Mutating a nanobody against D-fructose-6-phosphate amidotransferase

The starting design was a nanobody (VHH) modelled against one face of D-fructose-6-phosphate amidotransferase from Chloroflexota, whose sequence here may represent a single domain. All structures and binding outcomes below came from computational prediction rather than experiment.

Target sequence: MSAYVIAFMQITDHEKYETYKAQVPETIALYDGEYLARGGDIETIEGDFLPERGILLKFPTLKRAKEWISSEEYKEPKKIRHNSAISNVILLDGI

Starting nanobody: QVQLQESGGGLVEAGGSLRLSCLGSGLTDSILMMGWFRQAPGKEREFVASISWKSGSTNYADSVKGRFTISRDNAKNTVYLQMSSLKPEDTAVYYCAGSSGLRPSVWGQGTQVTVSS

Backbone model:
């Protein structure tokens, strides 16, 4: 029913990334998404992951999340992110 | 190629302090996160601390918060781990790691830290 976007960032250009952080929330809101975590402290409990920044988003459905990912509203913010961070982004189907 | 070399390990009394250094050679703009991990005999390697190479932002394992401090000196291509209030449970081989993605792409050889009671 709900869907979750999990993203980890290694930021390559912090100034440019700040412009992404400023623009992206409104695109998420247009697709009924919400932040559940946004750049809080990270502790690696097991394994050797070494992320700099973590994001957790909740969307009402998997379809809605996919619509946001490919949306015109997200297109320019996505380009900024691609030019300012190495990202690992996954989409999880929820319960 | 990126290479990492740890130093500063040794024997220290409980309650004491020690500073580990991790010297990088061949570091490129692609290394974005640096960190320390540790492994005690018979245990899995565990995360200790990490630092963003560019911003200096840090993360710590709960077991070391308030006792250990990670820092970096970009001009010297060096990451440090200042350890204080050391406990026997901190005894381990400490590894420096560098990452361009989520997982480390380069590891040091490790330096032994032994905390005696």
């Amino acid at each position: 029913m709900s869907a979750y976007v999990i993203a980890f960032m290694q930021i390559t250009d912090h100034e440019k990334y700040e412009t992404y952080k400023a623009q992206v929330p409104e695109t998420i809101a247009l697709y009924d998404g919400e932040y559940l975590a946004r750049g809080g402290d990270i502790e690696t409990i097991e394994g050797d992951f070494l992320p700099e920044r973590g994001i957790l988003l909740k969307f009402p459905t998997l379809k809605r999340a996919k619509e946001w990912i490919s949306s015109e509203e997200y297109k320019e913010p996505k380009k900024i992110r691609h030019n300012s961070a190495i990202s690992n982004v996954i989409l999880l189907d929820g319960i | 190629q990126v290479q990492l070399q740890e130093s500063g390990g040794g024997l220290v009394e409980a309650g004491g302090s020690l500073r580990l250094s991790c010297l990088g050679s061949g570091l490129t703009d692609s290394i974005l996160m640096m960190g320390w991990f540790r492994q005690a005999p018979g245990k899995e390697r565990e995360f200790v601390a990490s630092i963003s190479w560019k911003s200096g932002s840090t993360n710590y394992a709960d077991s070391v918060k308030g006792r250990f401090t990670i820092s970096r000196d970009n001009a010297k291509n060096t990451v440090y781990l200042q350890m204080s209030s050391l406990k026997p449970e901190d005894t381990a081989v400490y590894y420096c790691a560098g990452s361009s993605g989520l997982r480390p792409s380069v590891w040091g050889q490790g330096t032994q830290v032994t905390v005696s009671s």

Numbering is sequential along each chain, without an antibody scheme. The nanobody's Met33, Phe37, Phe47 and Pro104 surrounded target Leu50, while Arg45 and Arg103 formed salt bridges with target Asp48. CDR3 reached the target strands carrying Phe8, Gln10 and Asn88, and CDR2 lay near target Ile42 and Glu52. Each mutant was built from, and compared with, the current lead.

The first mutation was Asn59→Tyr in CDR2, where asparagine lay against target Ile42 and hydrogen-bonded to its backbone. The mutant underperformed in silico. Tyrosine touched target Glu52 and bonded to its backbone instead, an exchange that apparently did not pay in this setting, even though Lys65 gained a salt bridge with target Asp41.

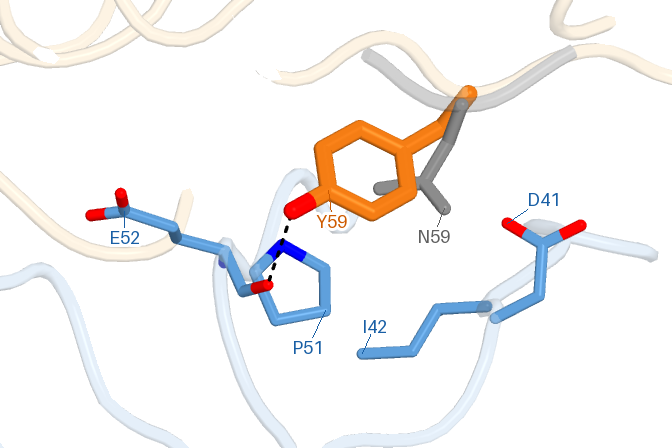
Asn59→Tyr beside target Ile42 and Glu52, with the old side chain gray, the new one orange and target residues blue. Only one of the repeated predictions is pictured each time, with dashes for its possible hydrogen bonds; the text follows the consensus of the predictions, so the two can differ.

Met34→Phe changed a CDR1 residue that only grazed target Leu50. The modelled interaction got stronger, and the mutant became the current lead. Phenylalanine was just as peripheral, so the contacts offered no explanation, although better packing within the nanobody was a possibility.

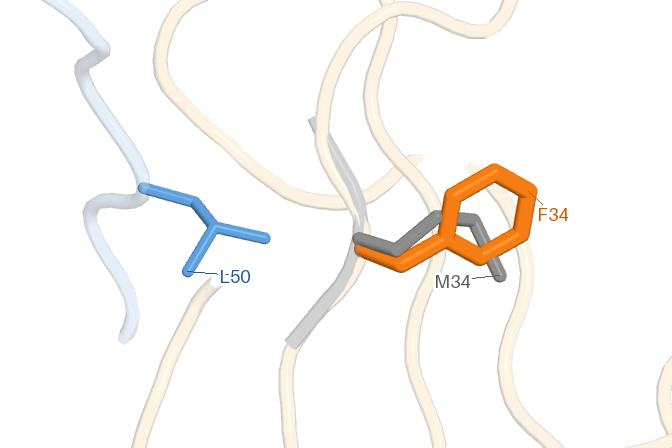
Met34→Phe near target Leu50.

Ser55→Asp was paired with Leu102→Val. Ser55 touched target His14, while Leu102 in CDR3 rested on target Phe8, Pro51 and Asn88 and made a backbone hydrogen bond with Leu50. This mutant badly underperformed in silico, yielding no reliable pose. Valine may have been too short, or aspartate unwelcome on an acidic surface; the effects could not be separated.

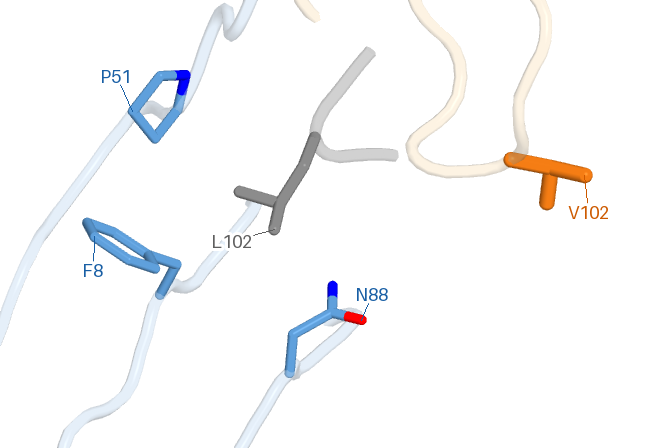
Leu102→Val, overlaid on the lead's pose, with target Phe8, Pro51 and Asn88.

Ser57→Arg replaced a CDR2 residue that scarcely reached target Glu52. It outperformed the current lead in silico and was kept. Arginine hydrogen-bonded to the backbone of target Gly39 and Gly40 and formed a salt bridge with Asp41. Its length and positive charge probably suited this acidic loop, where glycines leave the backbone accessible.

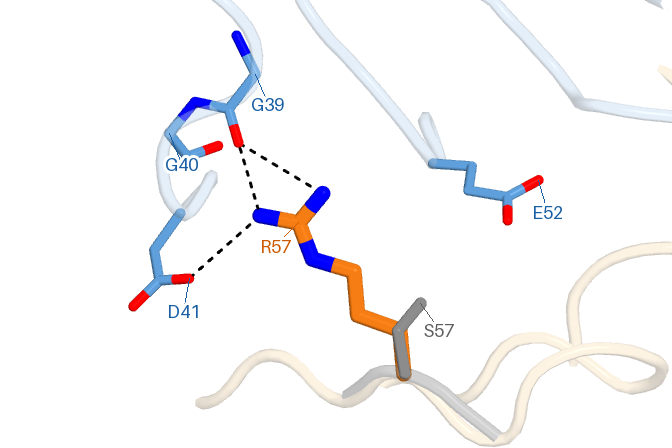
Ser57→Arg with target Gly39, Gly40, Asp41 and Glu52.

The next mutant combined Ser50→Glu, Ser52→His, Arg57→Lys and Gly101→Tyr. Ser50 lay at the edge of target Leu50, Ser52 hydrogen-bonded to target Glu52, Arg57 held the glycine loop, and Gly101 bonded through its backbone to target Gln10. The modelled interaction became much weaker, with no dependable placement. Crowding from the enlarged side chains was plausible, but no single mutation could be blamed.

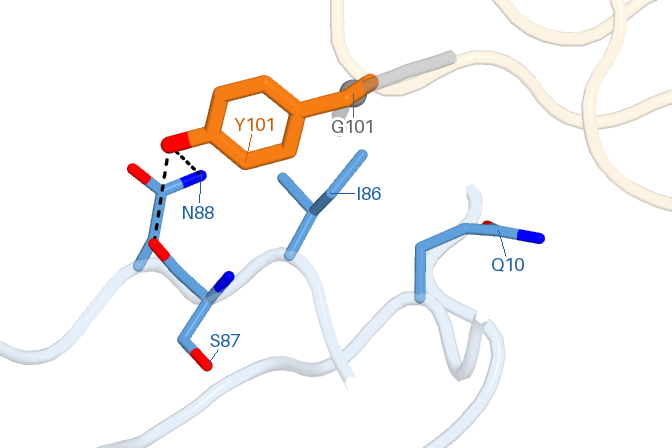
Gly101→Tyr with target Gln10, Ile86, Ser87 and Asn88.

Asn59→Tyr was then combined with Ser100→Arg. Asn59 still bonded to target Ile42, and Ser100 only brushed target Gln10 and Ile86. In silico, the pair outperformed the current lead and replaced it. Tyr59 now touched both Ile42 and Glu52, bonding to the latter's backbone, and Arg100 leaned on Ile86. The salt bridges also shifted: target Asp41 passed from Arg57 to Lys65, and target Asp48 from Arg103 to Arg45. Since Tyr59 alone had hurt earlier, Arg100 or the previously adopted mutations may have made the difference.

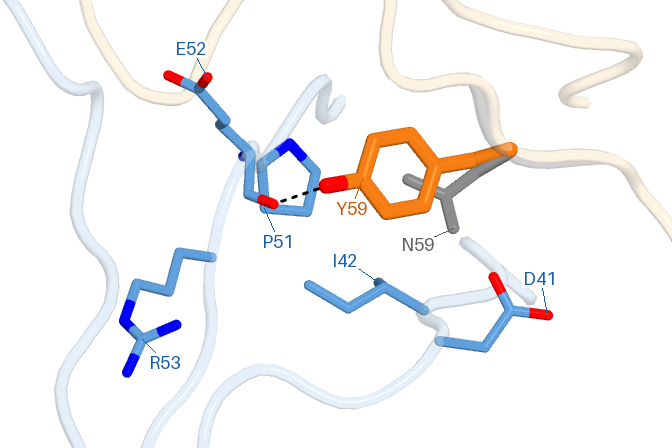
Asn59→Tyr with target Asp41, Ile42, Pro51, Glu52 and Arg53.

Ser52→His, Arg57→Phe, Ser99→Ala and Arg100→Tyr came together, altering residues that contacted target Glu52, the Gly39–Gly40 backbone, Leu50 and Ile86, respectively. The result was a far weaker modelled interaction and no trustworthy pose. Phenylalanine could not supply arginine's hydrogen bonds, and two positive charges were gone, though neither explanation was tested alone.

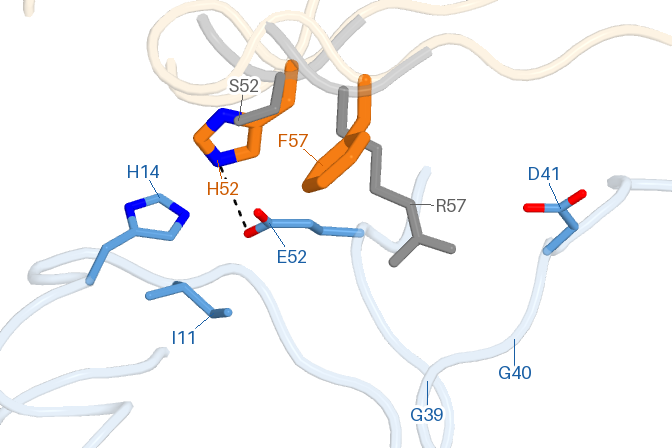
Ser52→His and Arg57→Phe with target His14, Gly39, Gly40, Asp41 and Glu52.

Another mutant carried Leu32→Val, Ser99→Ala, Leu102→Ile and Pro104→Ala. Leu32 touched target Gln10 and Thr12, Ser99 met Leu50, Leu102 sat on Phe8, Pro51 and Asn88, and Pro104 covered Asp48 and Leu50. The modelled interaction strengthened, and all four were carried forward. Val32 kept Gln10, Ala99 kept Leu50, and Ile102 nestled against Phe8, Phe49 and Pro51. Ala104 made a new backbone-to-backbone hydrogen bond with target Asp48, probably using the amide hydrogen that proline lacks. The gain nevertheless belonged to the set as a whole.

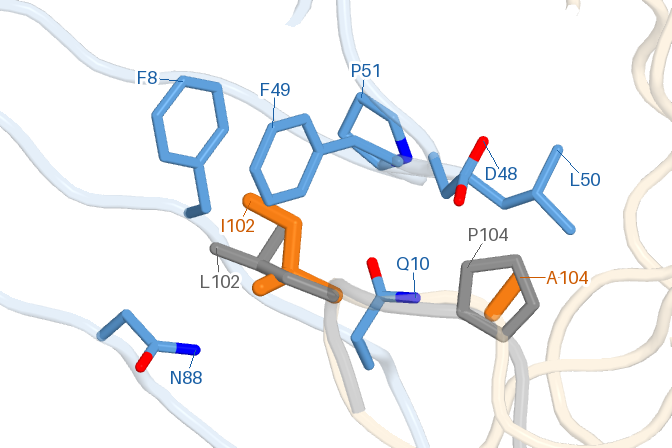
Leu102→Ile and Pro104→Ala with target Phe8, Asp48, Phe49, Leu50 and Pro51.

Phe34→Tyr, Gly35→Gln, Arg57→Lys and Arg100→Ile followed. The first two positions hardly touched target Leu50, whereas Arg57 bonded to the glycine loop and Arg100 contacted target Ile86. The mutant underperformed severely in silico and could not be placed with confidence. Glutamine may have lacked room where glycine had been, or lysine may have been a poor substitute for arginine's branched hydrogen-bonding tip.

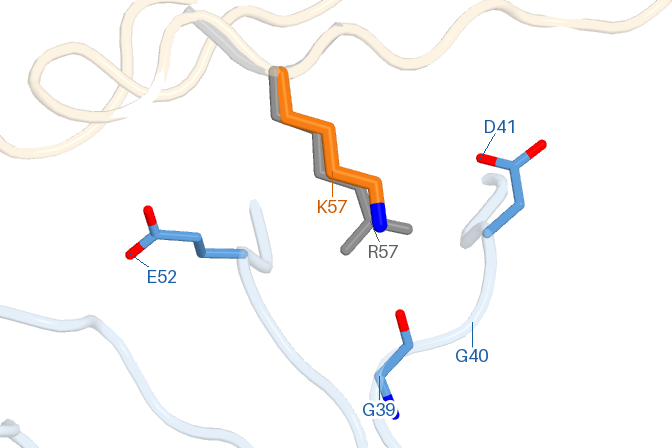
Arg57→Lys, overlaid on the lead's pose, with target Gly39, Gly40, Asp41 and Glu52.

Ile102→His altered only the residue resting on target Phe8, Phe49 and Pro51. The modelled interaction weakened sharply. Histidine kept those contacts and the backbone bond to Leu50, spread toward target Gln10, Ile86 and Ser87, and hydrogen-bonded to Asn88 and the Phe8 backbone. Meanwhile, Arg100 left Ile86 and Ala104 no longer packed against Asp48. Burying a polar ring in this largely nonpolar site probably cost more than the added contacts returned.

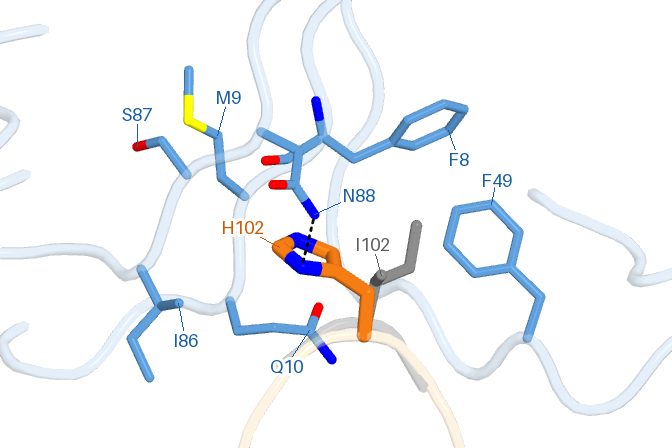
Ile102→His with target Phe8, Gln10, Phe49, Ile86 and Asn88.

Met33→Asn changed a CDR1 side chain lying across target Leu50 and Glu52. In silico it underperformed by a wide margin. Asparagine hydrogen-bonded to the backbone of target Leu50 and Pro51 but gave up methionine's packing, and Ile102 lost touch with Pro51. Nonpolar cover over Leu50 seemed to matter more than the new bonds.

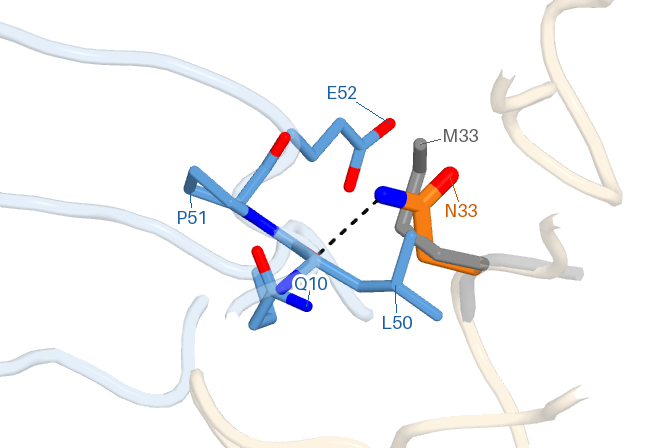
Met33→Asn with target Gln10, Leu50, Pro51 and Glu52.

Tyr59→Trp enlarged the ring that touched target Ile42 and Glu52 and bonded to the Glu52 backbone. The modelled interaction got weaker. Tryptophan preserved the packing but not the hydrogen bond, Arg57 lost its bond to target Gly40, and target Asp41 switched from Lys65 to Arg57. The missing hydroxyl and added bulk may both have unsettled this region.

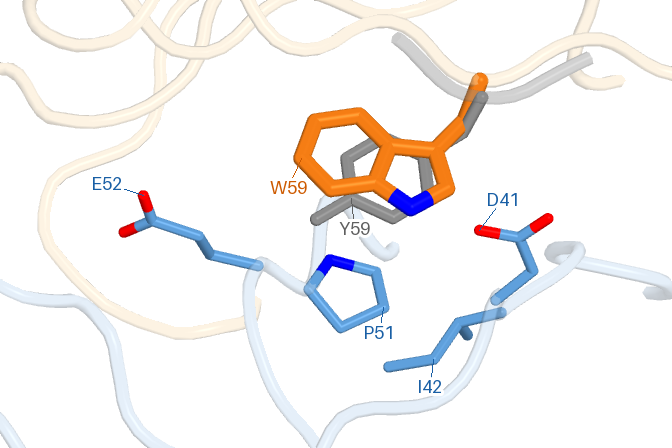
Tyr59→Trp with target Asp41, Ile42, Pro51 and Glu52.

Thr58→Arg and Gly98→Phe replaced residues on the fringes of target Asp41 and Leu50, respectively. This pair underperformed the current lead in silico. Arg58 found no stable partner, Phe98 remained marginal, and Asp41 again traded Lys65 for Arg57. The extra bulk apparently bought no useful contact.

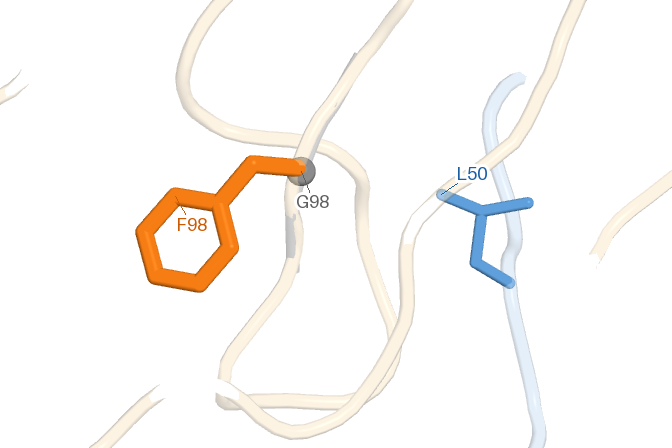
Gly98→Phe near target Leu50.

Ile102→Leu was combined with Ala104→Val. Ile102 occupied the site formed by target Phe8, Phe49 and Pro51, and Ala104 touched and bonded to target Asp48. A weaker modelled interaction resulted. Both backbone bonds survived, leucine also reached target Met9, Gln10 and Asn88, and valine reached Leu50. However, Arg45 and Trp107 lost target Asp48, which paired with Arg103 instead. The changed shapes may have shifted CDR3 at the expense of these framework contacts.

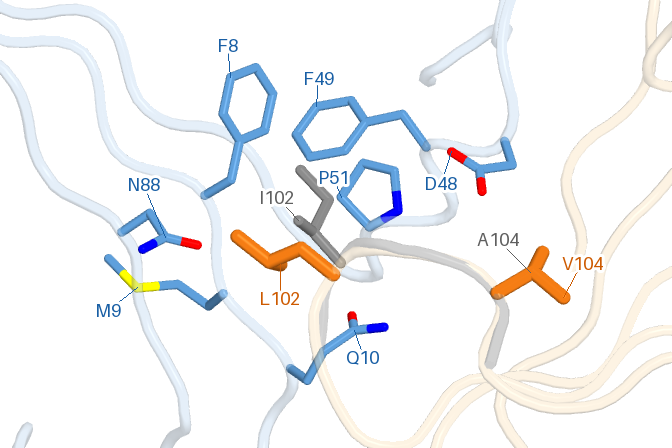
Ile102→Leu and Ala104→Val with target Phe8, Gln10, Asp48, Phe49 and Pro51.

Phe34→Tyr, made alone, added a hydroxyl to a ring that barely reached target Leu50. The modelled interaction was essentially unchanged, and the current lead stayed. Tyrosine was equally remote from the target, so this mutation by itself was unlikely to explain the earlier loss in the mutant that also carried Gln35, Lys57 and Ile100.

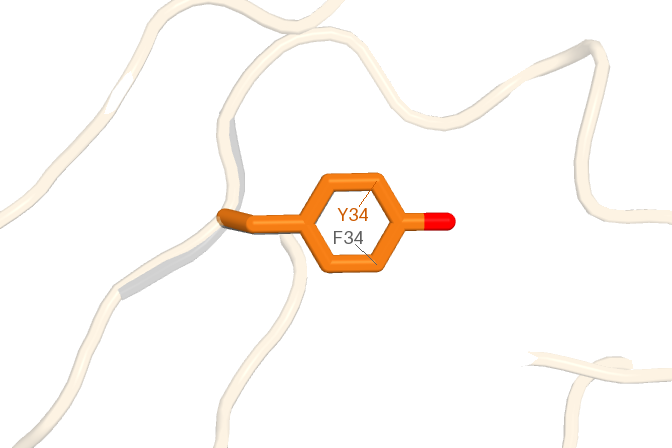
Phe34→Tyr, with no target residue close enough to be drawn.

Ile102→Ser shortened the side chain seated against target Phe8, Phe49 and Pro51. The mutant greatly underperformed in silico. Serine retained Phe49 and the backbone bond to Leu50 and hydrogen-bonded to target Asn88, but it lost Phe8 and Pro51, while Arg100 again left target Ile86. Together with the histidine result, this suggested that the site favored hydrophobic filling over polar bonding.

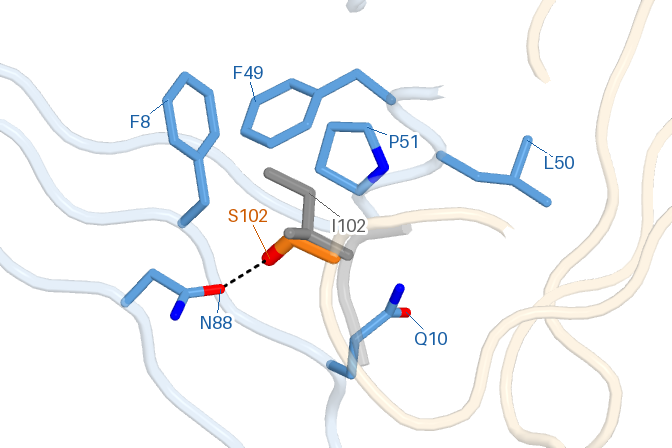
Ile102→Ser with target Phe8, Phe49, Leu50, Pro51 and Asn88.

Ser50→Thr, Tyr59→Ser, Ala99→Arg and Arg100→Gln were made together. Ser50 skirted target Leu50 and Ala99 lay against it, Tyr59 spanned target Ile42 and Glu52, and Arg100 touched target Ile86. The modelled interaction was far weaker, and no credible pose emerged. Losing the tyrosine ring or forcing arginine against Leu50 could each have contributed.

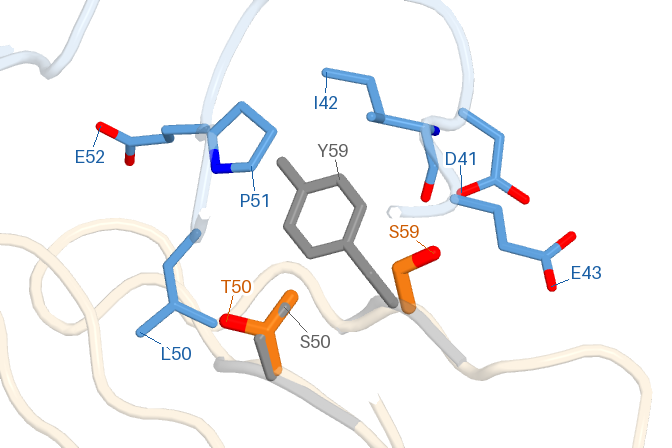
Tyr59→Ser and Ser50→Thr, overlaid on the lead's pose, with target Ile42, Leu50, Pro51 and Glu52.

The best design carried Leu32→Val, Met34→Phe, Ser57→Arg, Asn59→Tyr, Ser99→Ala, Ser100→Arg, Leu102→Ile and Pro104→Ala. It far outperformed the starting nanobody in silico, and its interface was predicted with confidence.

Final nanobody: QVQLQESGGGLVEAGGSLRLSCLGSGLTDSIVMFGWFRQAPGKEREFVASISWKSGRTYYADSVKGRFTISRDNAKNTVYLQMSSLKPEDTAVYYCAGARGIRASVWGQGTQVTVSS

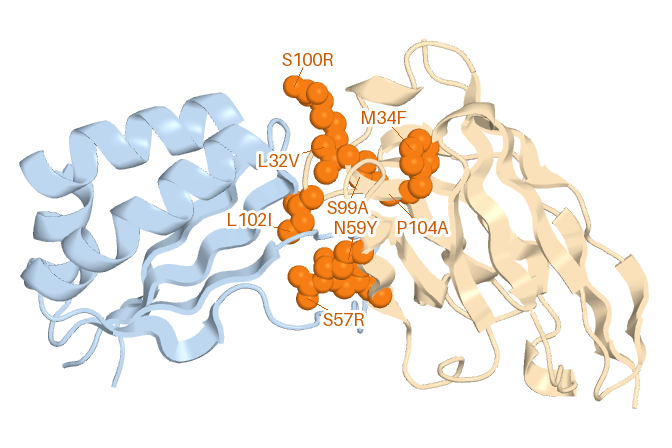
The final complex, with the target pale blue, the nanobody pale orange and side chains that differ from the start as orange spheres.

Overall, the predictions favored a binder that gripped the target loop from Asp48 to Glu52 with nonpolar side chains and backbone hydrogen bonds. Position 102 called for an aliphatic residue such as isoleucine against target Phe8, Phe49 and Pro51. Target Leu50 was covered by Met33, Phe37, Phe47 and Ala99, and a small alanine at 104 allowed backbone pairing with target Asp48. Around this core, the models favored arginine at 57 for the target's Gly39–Gly40 backbone and tyrosine over tryptophan at 59, with Arg45 and Lys65 meeting target Asp48 and Asp41. Ser52, Arg100 and Gly101 also made contacts, but their individual worth was not isolated, while position 34 accepted either phenylalanine or tyrosine. The predictions argued against polar replacements at 33 and 102, even those that added hydrogen bonds, and against extra bulk that found no partner on the target.